# Substitutions in a minibinder designed against ArdA

The target was ArdA, a bacterial antirestriction protein. Its binding site spanned helices, strands and loops, and mixed acidic side chains with aromatic ones.

Target sequence: MLNIFVNTWGNYNENGADGGAWITLPKDADELQELLEQIAENMGDTDPEFAIHDYEWTCEWEGFEISEYANIEELNEFCQRLSELNDYESKVYAAAVEYYGRENVEIDEIDEFNLYTDITDNYDLGYYWAVESGCYNTDELGTLGRYIDYEGFGRDIALEADGGFTTYGFIERC

Starting minibinder, 82 residues: RSLEELLAIIAADDPNLSFDEFKAYSIEFMRKLNRMASHGEISREEARRILEEAGEQVAERVKNSEKRNQFKMLVKPLRKVL

Here is the predicted structure of the unmutated complex.
Amino acid sequence: MLNIFVNTWGNYNENGADGGAWITLPKDADELQELLEQIAENMGDTDPEFAIHDYEWTCEWEGFEISEYANIEELNEFCQRLSELNDYESKVYAAAVEYYGRENVEIDEIDEFNLYTDITDNYDLGYYWAVESGCYNTDELGTLGRYIDYEGFGRDIALEADGGFTTYGFIERC
Amino acid sequence: RSLEELLAIIAADDPNLSFDEFKAYSIEFMRKLNRMASHGEISREEARRILEEAGEQVAERVKNSEKRNQFKMLVKPLRKVL
């Protein structure tokens, strides 16, 4: 999922990038700890502080920036949680991050959002509520159903929501 | 099917119930509830109580997140109509 190039600050200050190692996340927490201890030992660093000097996403999360100062164990937990998302949950998280900002969305908050998948404008939102939801009995209107202002209805729905349109559809907070 | 029968199907968390089947039963539940209230078979207050209880059961019992979201997407329009 995520490859990180790890060095210790001690080794980097003495030798530059030489001696760094690539780690693949997510990884079992005990295995990761043993690996980091081995990396520090191989560098002769008895009081290691780790740095991430390069990274590569091998998945859809390639737009996520990784701080040089990121806590590697916390990053591993985040990667583990990302790997547990199904296709639907991944779209919800991506849409929520797109609309609300990464800093305002916790990965464990996916159930706090509704995603109207692939509904990307007011017309389609209004049509969904009026026709597809089953709540407005619009199939009983006959010819009058041709005169419904779906755009206007969808606009009013969107204005009342805590949310908006994204690449993935209409996202709203419950 | 009765409201009780529909809700039992929806909230059973049956792994063999497809998403499309879940959606269809959920829409049928919403239509039936709305029509019963509109025809005076139950009060609007009772219909709202039934709707909120159904939402709570789905949230508690249905493990599939896409099914839970689909049901929530139907609750909101009906709540506004009632």
């Amino acid at each position: 999922m995520l490859n990180i190039f790890v060095n210790t600050w001690g080794n980097y200050n003495e030798n530059g990038a030489d001696g760094g190692a690539w780690i693949t996340l997510p990884k079992d927490a005990d295995e990761l700890q043993e690996l980091l201890e081995q990396i520090a030992e191989n560098m002769g660093d008895t009081d290691p502080e780790f740095a991430i000097h390069d990274y590569e996403w091998t998945c859809e999360w390639e737009g996520f920036e990784i701080s040089e100062y990121a806590n590697i164990e916390e990053l591993n937990e985040f990667c583990q949680r990302l790997s547990e998302l199904n296709d639907y949950e991944s779209k919800v998280y991506a849409a929520a991050v797109e609309y609300y900002g990464r800093e305002n969305v916790e990965i464990d908050e996916i159930d706090e959002f509704n995603l109207y998948t692939d509904i990307t404008d007011n017309y389609d939102l209004g049509y969904y509520w009026a026709v597809e939801s089953g709540c407005y009995n619009t199939d009983e209107l006959g010819t009058l159903g041709r005169y419904i202002d779906y755009e206007g209805f969808g606009r009013d729905i969107a204005l009342e929501a805590d949310g908006g349109f994204t690449t993935y559809g209409f996202i709203e907070r419950c | 099917r009765s409201l009780e029968e529909l809700l039992a199907i929806i909230a059973a968390d049956d792994p063999n119930l497809s998403f499309d089947e879940f959606k269809a039963y959920s829409i049928e539940f919403m239509r039936k509830l709305n029509r019963m209230a509109s025809h005076g078979e139950i009060s609007r207050e009772e219909a709202r109580r039934i709707l909120e209880e159904a939402g709570e059961q789905v949230a508690e019992r249905v493990k599939n997140s896409e099914k839970r979201n689909q049901f929530k997407m139907l609750v909101k329009p009906l709540r506004k109509v009632l």

Helix 2 of the binder lay against the target's stretch from Gly134 to Glu140, while helix 4 ran across a surface that included the target's Tyr88, Asn114, Tyr128 and Trp129. Structures and outcomes were computed, not measured, with each effect judged by comparing predicted interfaces. Each mutant was made from and compared with the baseline, meaning the best design up to that point.

1. Binder Ile27, in helix 2, was changed to Gln. The isoleucine had only grazed the target's Glu132, Ser133 and Gly134. The mutant scored far above the starting design and became the baseline. Gln27 rested against Glu132 and Ser133, binder Met30 met Gly134, and binder Arg31 gained hydrogen bonds to the target backbone at Val131 and Glu132. In helix 4, Ser65 lost contact with target Glu89, and Arg68 lost its salt bridge to target Asp111. A polar side chain probably suited this polar patch and let helix 2 settle closer, outweighing those losses.

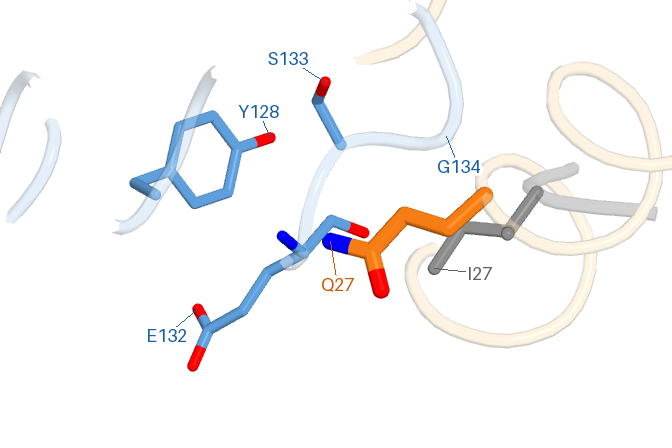
Ile27 to Gln, with the old side chain in gray, the new one in orange, and target Tyr128, Glu132, Ser133 and Gly134 in blue. The close-ups each come from a single predicted structure, whose polar contacts are dashed; a bond that most other predictions lack is treated as absent in the text.

2. Binder Arg35 to Lys altered a helix 2 residue that formed a salt bridge with target Asp139 and leaned on Glu140. Predicted binding was essentially unchanged, and the baseline stayed. Lysine made the same contacts, as might be expected of another long, positively charged side chain.

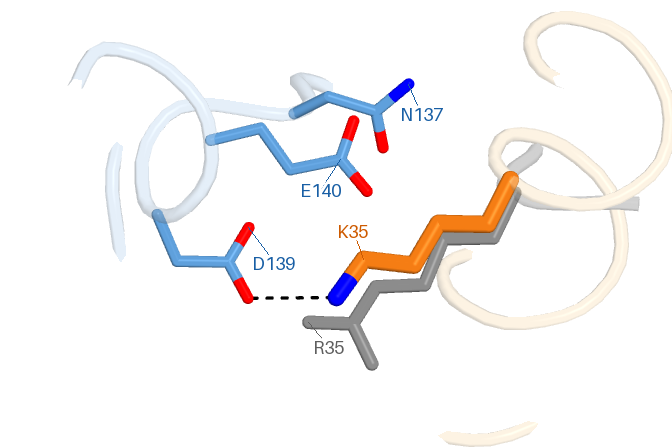
Arg35 to Lys, beside target Asn137, Asp139 and Glu140.

3. Binder Met73, in helix 4, was changed to Phe. The methionine had started against target Tyr116 and Tyr128, but in the current baseline it lay against Asn114, Glu172 and Cys174. This mutant scored far below the baseline and was dropped. The ring sat among target Tyr116, Ile119, Leu125 and Tyr128. Helix 4 gained other contacts, including salt bridges, but binder Gln27 and Met30 lost their packing. The bulky ring may have shifted the binder at the expense of helix 2.

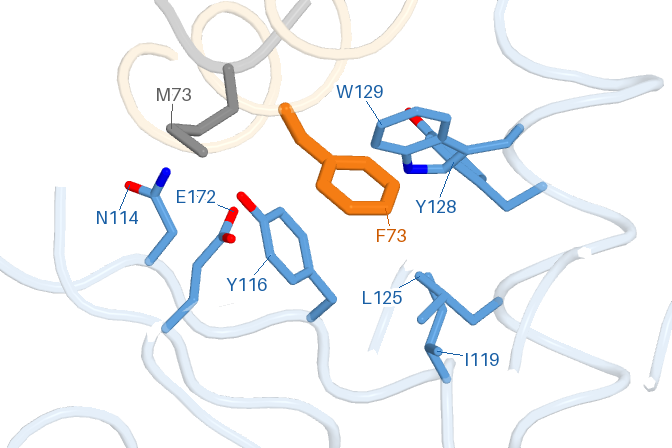
Met73 to Phe, with target residues including Asn114, Tyr116, Ile119, Leu125 and Tyr128.

4. Binder Met73 to Lys replaced the same side chain next to target Asn114, Glu172 and Cys174. Predicted binding was much weaker, so methionine stayed. Lysine touched target Asn114, Leu115 and Tyr116 and hydrogen-bonded to the Leu115 backbone. Binder Gln27 and Asn34 gained hydrogen bonds to the target backbone, but Gln27 and Met30 again lost their packing. Lysine is flexible and unbranched like methionine, so the cost of partly burying its charge is a plausible explanation.

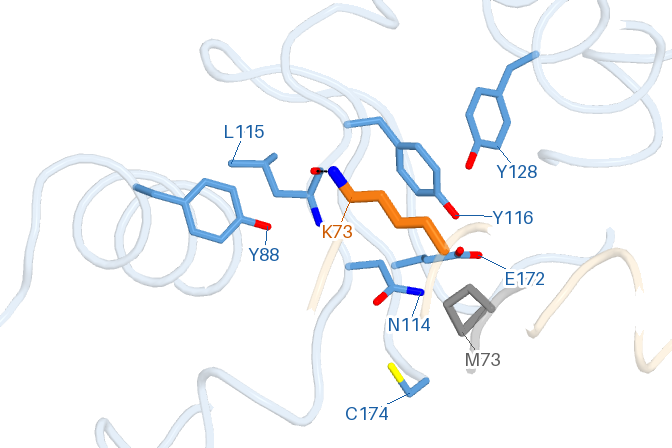
Met73 to Lys, with target residues including Asn114, Leu115, Tyr116, Glu172 and Cys174.

5. Binder Glu66, a helix 4 residue resting on target Tyr88, was changed to Gln. The mutant was expected to be a stronger binder and became the new baseline. Gln66 still rested on Tyr88, and binder Leu74 lost its contact with target Cys135, so the contacts did not explain the gain. Removing a negative charge may have eased repulsion from this acidic target.

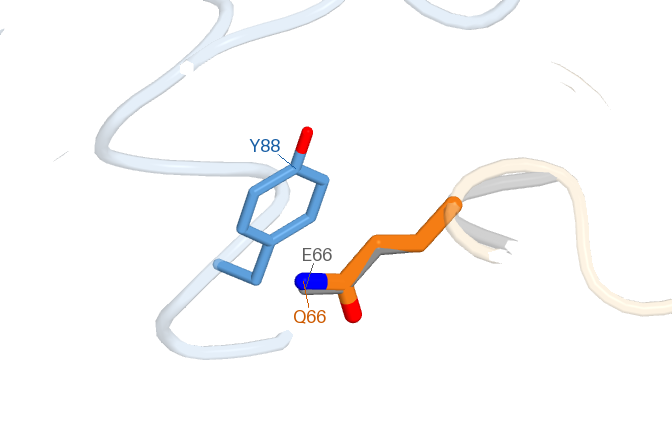
Glu66 to Gln, next to target Tyr88.

6. Binder Asn69 to Val changed a helix 4 residue that hydrogen-bonded to the target backbone at Asp111 and Phe113 and lay against Asn114 and Cys174. The result fell far below the baseline and was not kept. Valine still touched Asn114 and Cys174, but its side chain cannot form hydrogen bonds. It probably left the target's backbone groups covered yet without a partner.

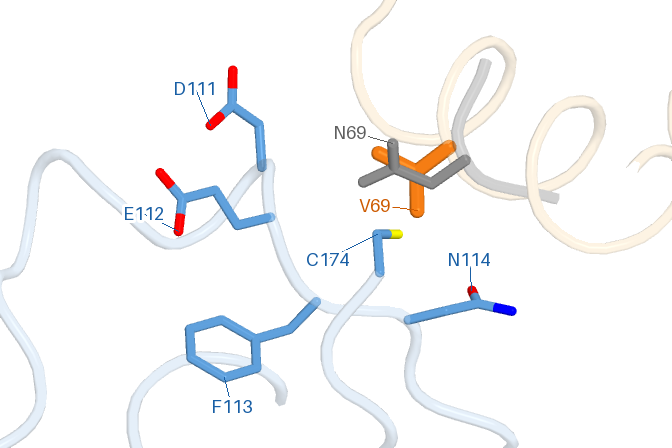
Asn69 to Val, with target Asp111, Glu112, Phe113, Asn114 and Cys174.

7. Binder Arg35 to Lys was tried on the updated baseline, where the arginine formed salt bridges with target Asp139 and Glu140. The mutant scored about level, and arginine was retained. Lysine kept the bridge to Asp139 and simply touched Glu140, suggesting that the exact pairing of charges mattered little.

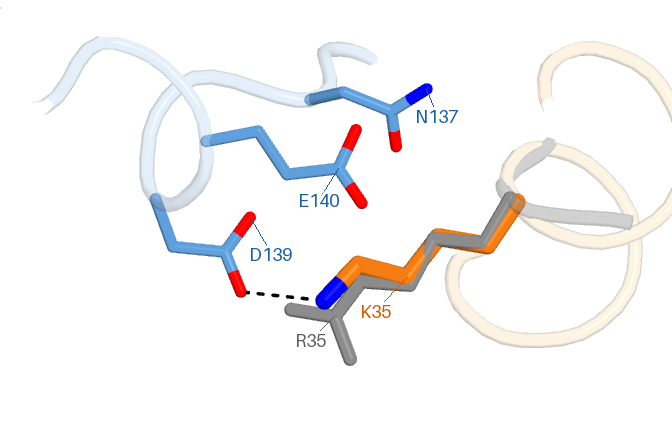
Arg35 to Lys, near target Asn137, Asp139 and Glu140.

8. Binder Gln70, in helix 4, was changed to Phe. The glutamine had formed a hydrogen bond with target Tyr128. Predicted binding was stronger, and the substitution joined the baseline. Phe70 lay against Tyr128, while binder Lys23 lost its contact with that tyrosine. Contact between aromatic rings was probably worth more than a hydrogen bond for which water could compete.

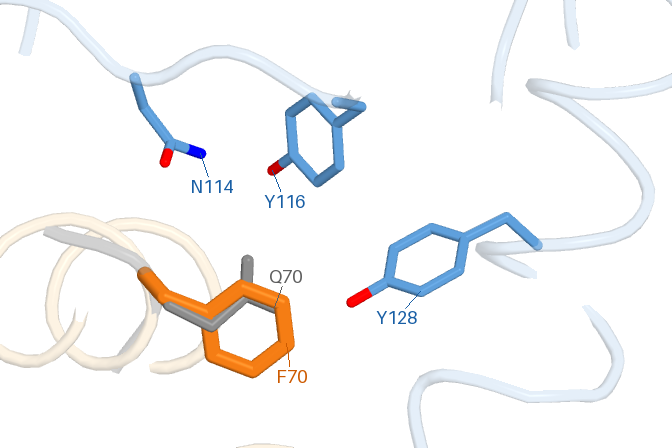
Gln70 to Phe, with target Asn114, Tyr116 and Tyr128.

9. Binder His39 to Arg replaced a helix 2 residue that touched target Glu140 and hydrogen-bonded to it. There was no appreciable change in predicted binding, so histidine stayed. Arginine formed a salt bridge with Glu140, apparently trading one polar interaction for another of similar worth.

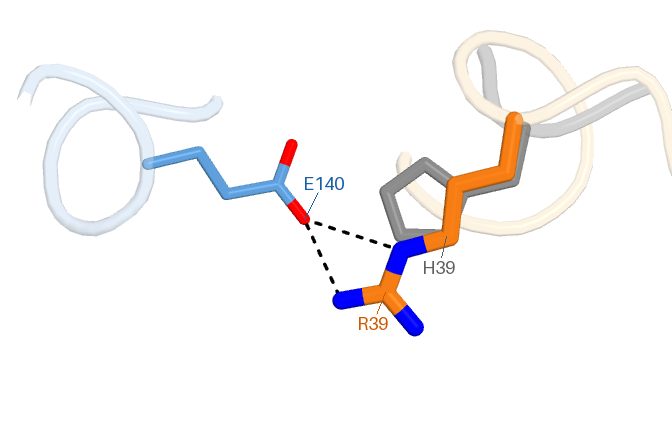
His39 to Arg, beside target Glu140.

10. Binder Arg35 to Lys was made again, now with Phe70 present and the arginine still paired with target Asp139 and Glu140. The mutant scored on a par with the baseline and was not carried forward. This time lysine bridged to Asp139 and Glu140 alike, consistent with the two basic residues being interchangeable here.

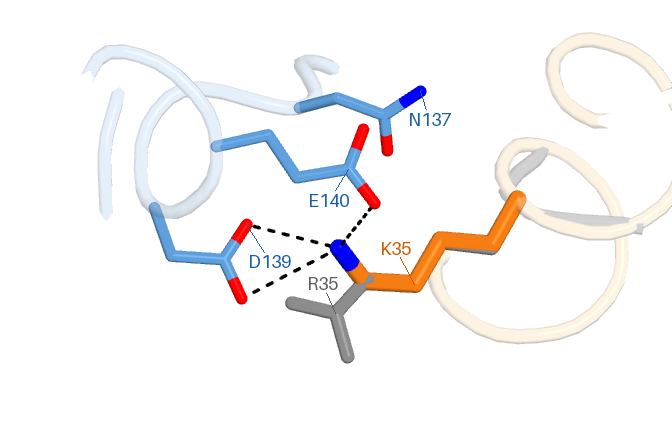
Arg35 to Lys, shown with target Asn137, Asp139 and Glu140.

11. Binder Asn69 to Gln lengthened the side chain that bonded to the target backbone at Asp111 and Phe113. The mutant was expected to be a weaker binder and was set aside. Glutamine kept the hydrogen bond to Asp111 and touched Asp111 and Cys174, but lost the bond to Phe113 and the contact with Asn114. Its extra methylene probably misplaced the amide, though retaining some hydrogen bonding may explain why it cost less than valine.

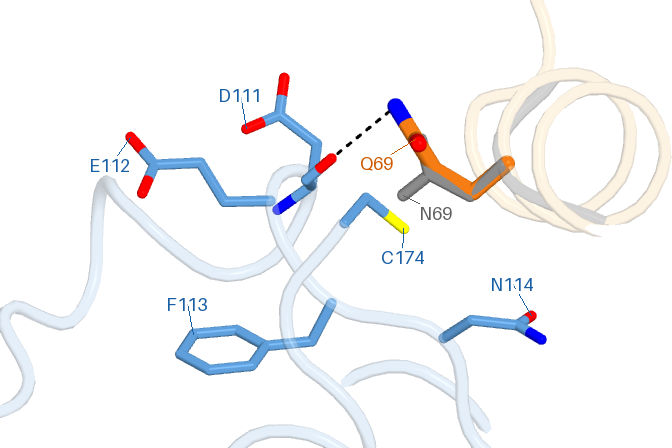
Asn69 to Gln, with target Asp111, Glu112, Phe113, Asn114 and Cys174.

12. Binder Met73, still against target Asn114, Glu172 and Cys174, was changed to Leu. This mutant scored far below the baseline and was discarded. Leucine kept Asn114 and Glu172 but touched Tyr116 in place of Cys174. A new hydrogen bond from binder Gln27 to the target's Glu132 backbone and a salt bridge from binder Lys80 to target Glu160 did not compensate. Phe, Lys and Leu had all lost Cys174, suggesting that the site favored methionine's combination of reach, flexibility and neutrality.

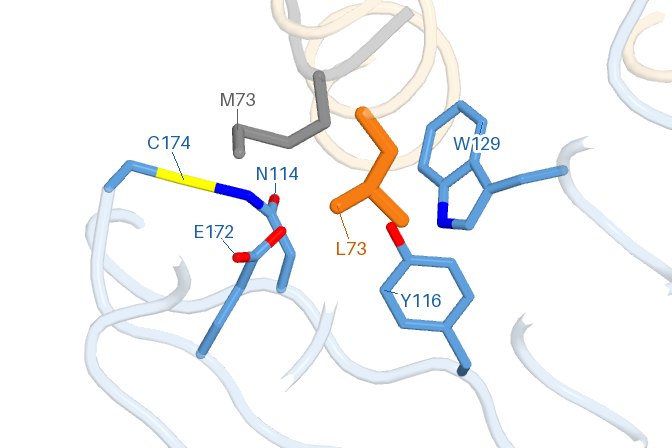
Met73 to Leu, among target Asn114, Tyr116, Trp129, Glu172 and Cys174.

13. Binder Phe70 to Met exchanged the ring lying against target Tyr128 for a flexible chain. Predicted binding was far weaker, and phenylalanine remained. Methionine only brushed target Asn114 and Tyr128, although binder Gln27 gained a hydrogen bond to the target's Glu132 backbone and binder Lys72 reached target Cys174. Hydrophobicity alone seemed insufficient, and the ring's broad, flat shape probably mattered.

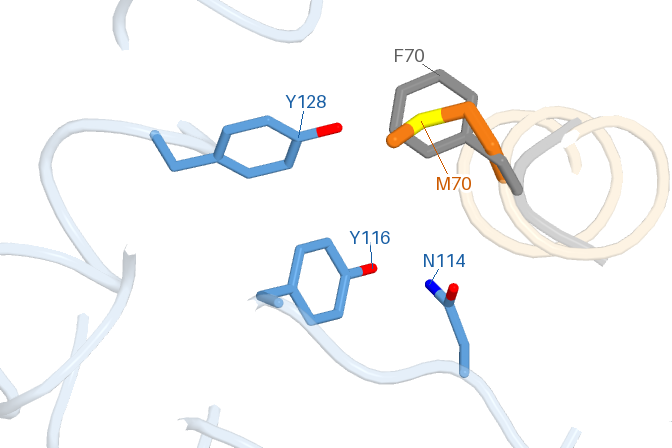
Phe70 to Met, near target Asn114, Tyr116 and Tyr128.

14. Binder Arg35 to Leu put a neutral side chain in place of the one paired with target Asp139 and Glu140. The mutant scored about the same as the baseline, which was kept. Leucine rested on Glu140 without salt bridges, and binder Lys72 gained contact with target Cys174. The bridges apparently contributed little, as is common when water competes for charged groups.

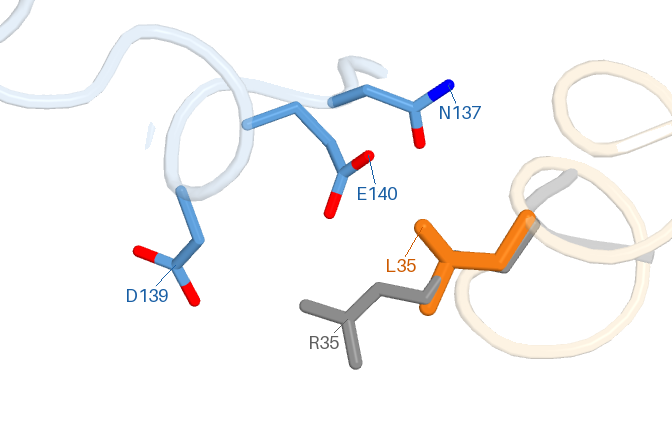
Arg35 to Leu, beside target Asn137, Asp139 and Glu140.

15. Binder Arg35, with its salt bridges to target Asp139 and Glu140, was changed to Gly. Predicted binding held roughly steady, and the baseline stood. Glycine made only glancing contact with target Asn137. Since even removing the side chain made little difference, this position probably carried little of the interface.

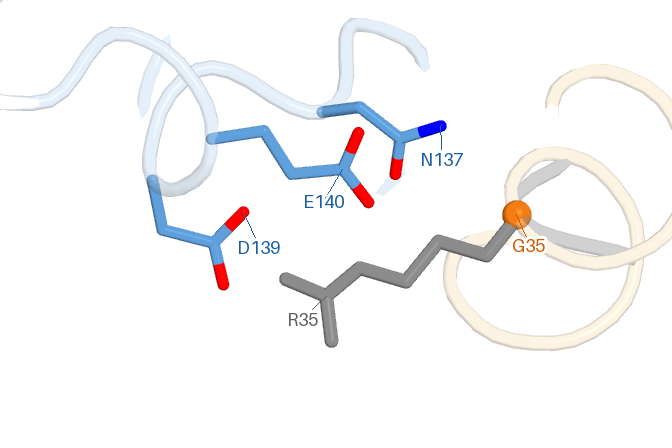
Arg35 to Gly, with target Asn137, Asp139 and Glu140.

The best design overall was mutant 8, which combined Ile27 to Gln, Glu66 to Gln and Gln70 to Phe. It scored far above the starting design, and its interface was predicted with confidence.

Final sequence: RSLEELLAIIAADDPNLSFDEFKAYSQEFMRKLNRMASHGEISREEARRILEEAGEQVAERVKNSQKRNFFKMLVKPLRKVL

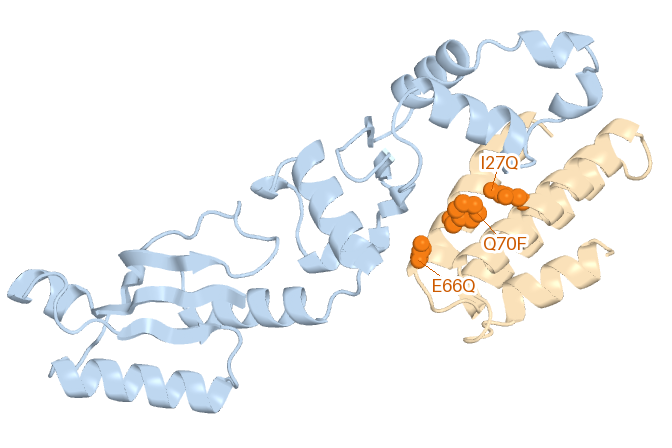
The final complex, with the target in pale blue, the binder in pale orange and the side chains that differ from the start as orange spheres.

Against ArdA, the predictions favored a binder with helices 2 and 4 seated together. On helix 2, that meant a polar glutamine at position 27 against target Glu132 and Ser133, accompanied by contacts from binder Met30 and Arg31. On helix 4, they favored neutral glutamine over glutamate at 66, a short asparagine amide at 69 to bond with the target backbone, an aromatic ring at 70 against target Tyr128, and methionine at 73 reaching target Asn114, Glu172 and Cys174.

The predictions argued against a nonpolar or longer side chain at binder position 69, a flexible chain in place of the ring at 70, and aromatic, charged or branched replacements at 73. Salt bridges to target Asp139 and Glu140 offered little modelled advantage: binder position 35 tolerated Lys, Leu and Gly, and arginine at 39 did about as well as histidine.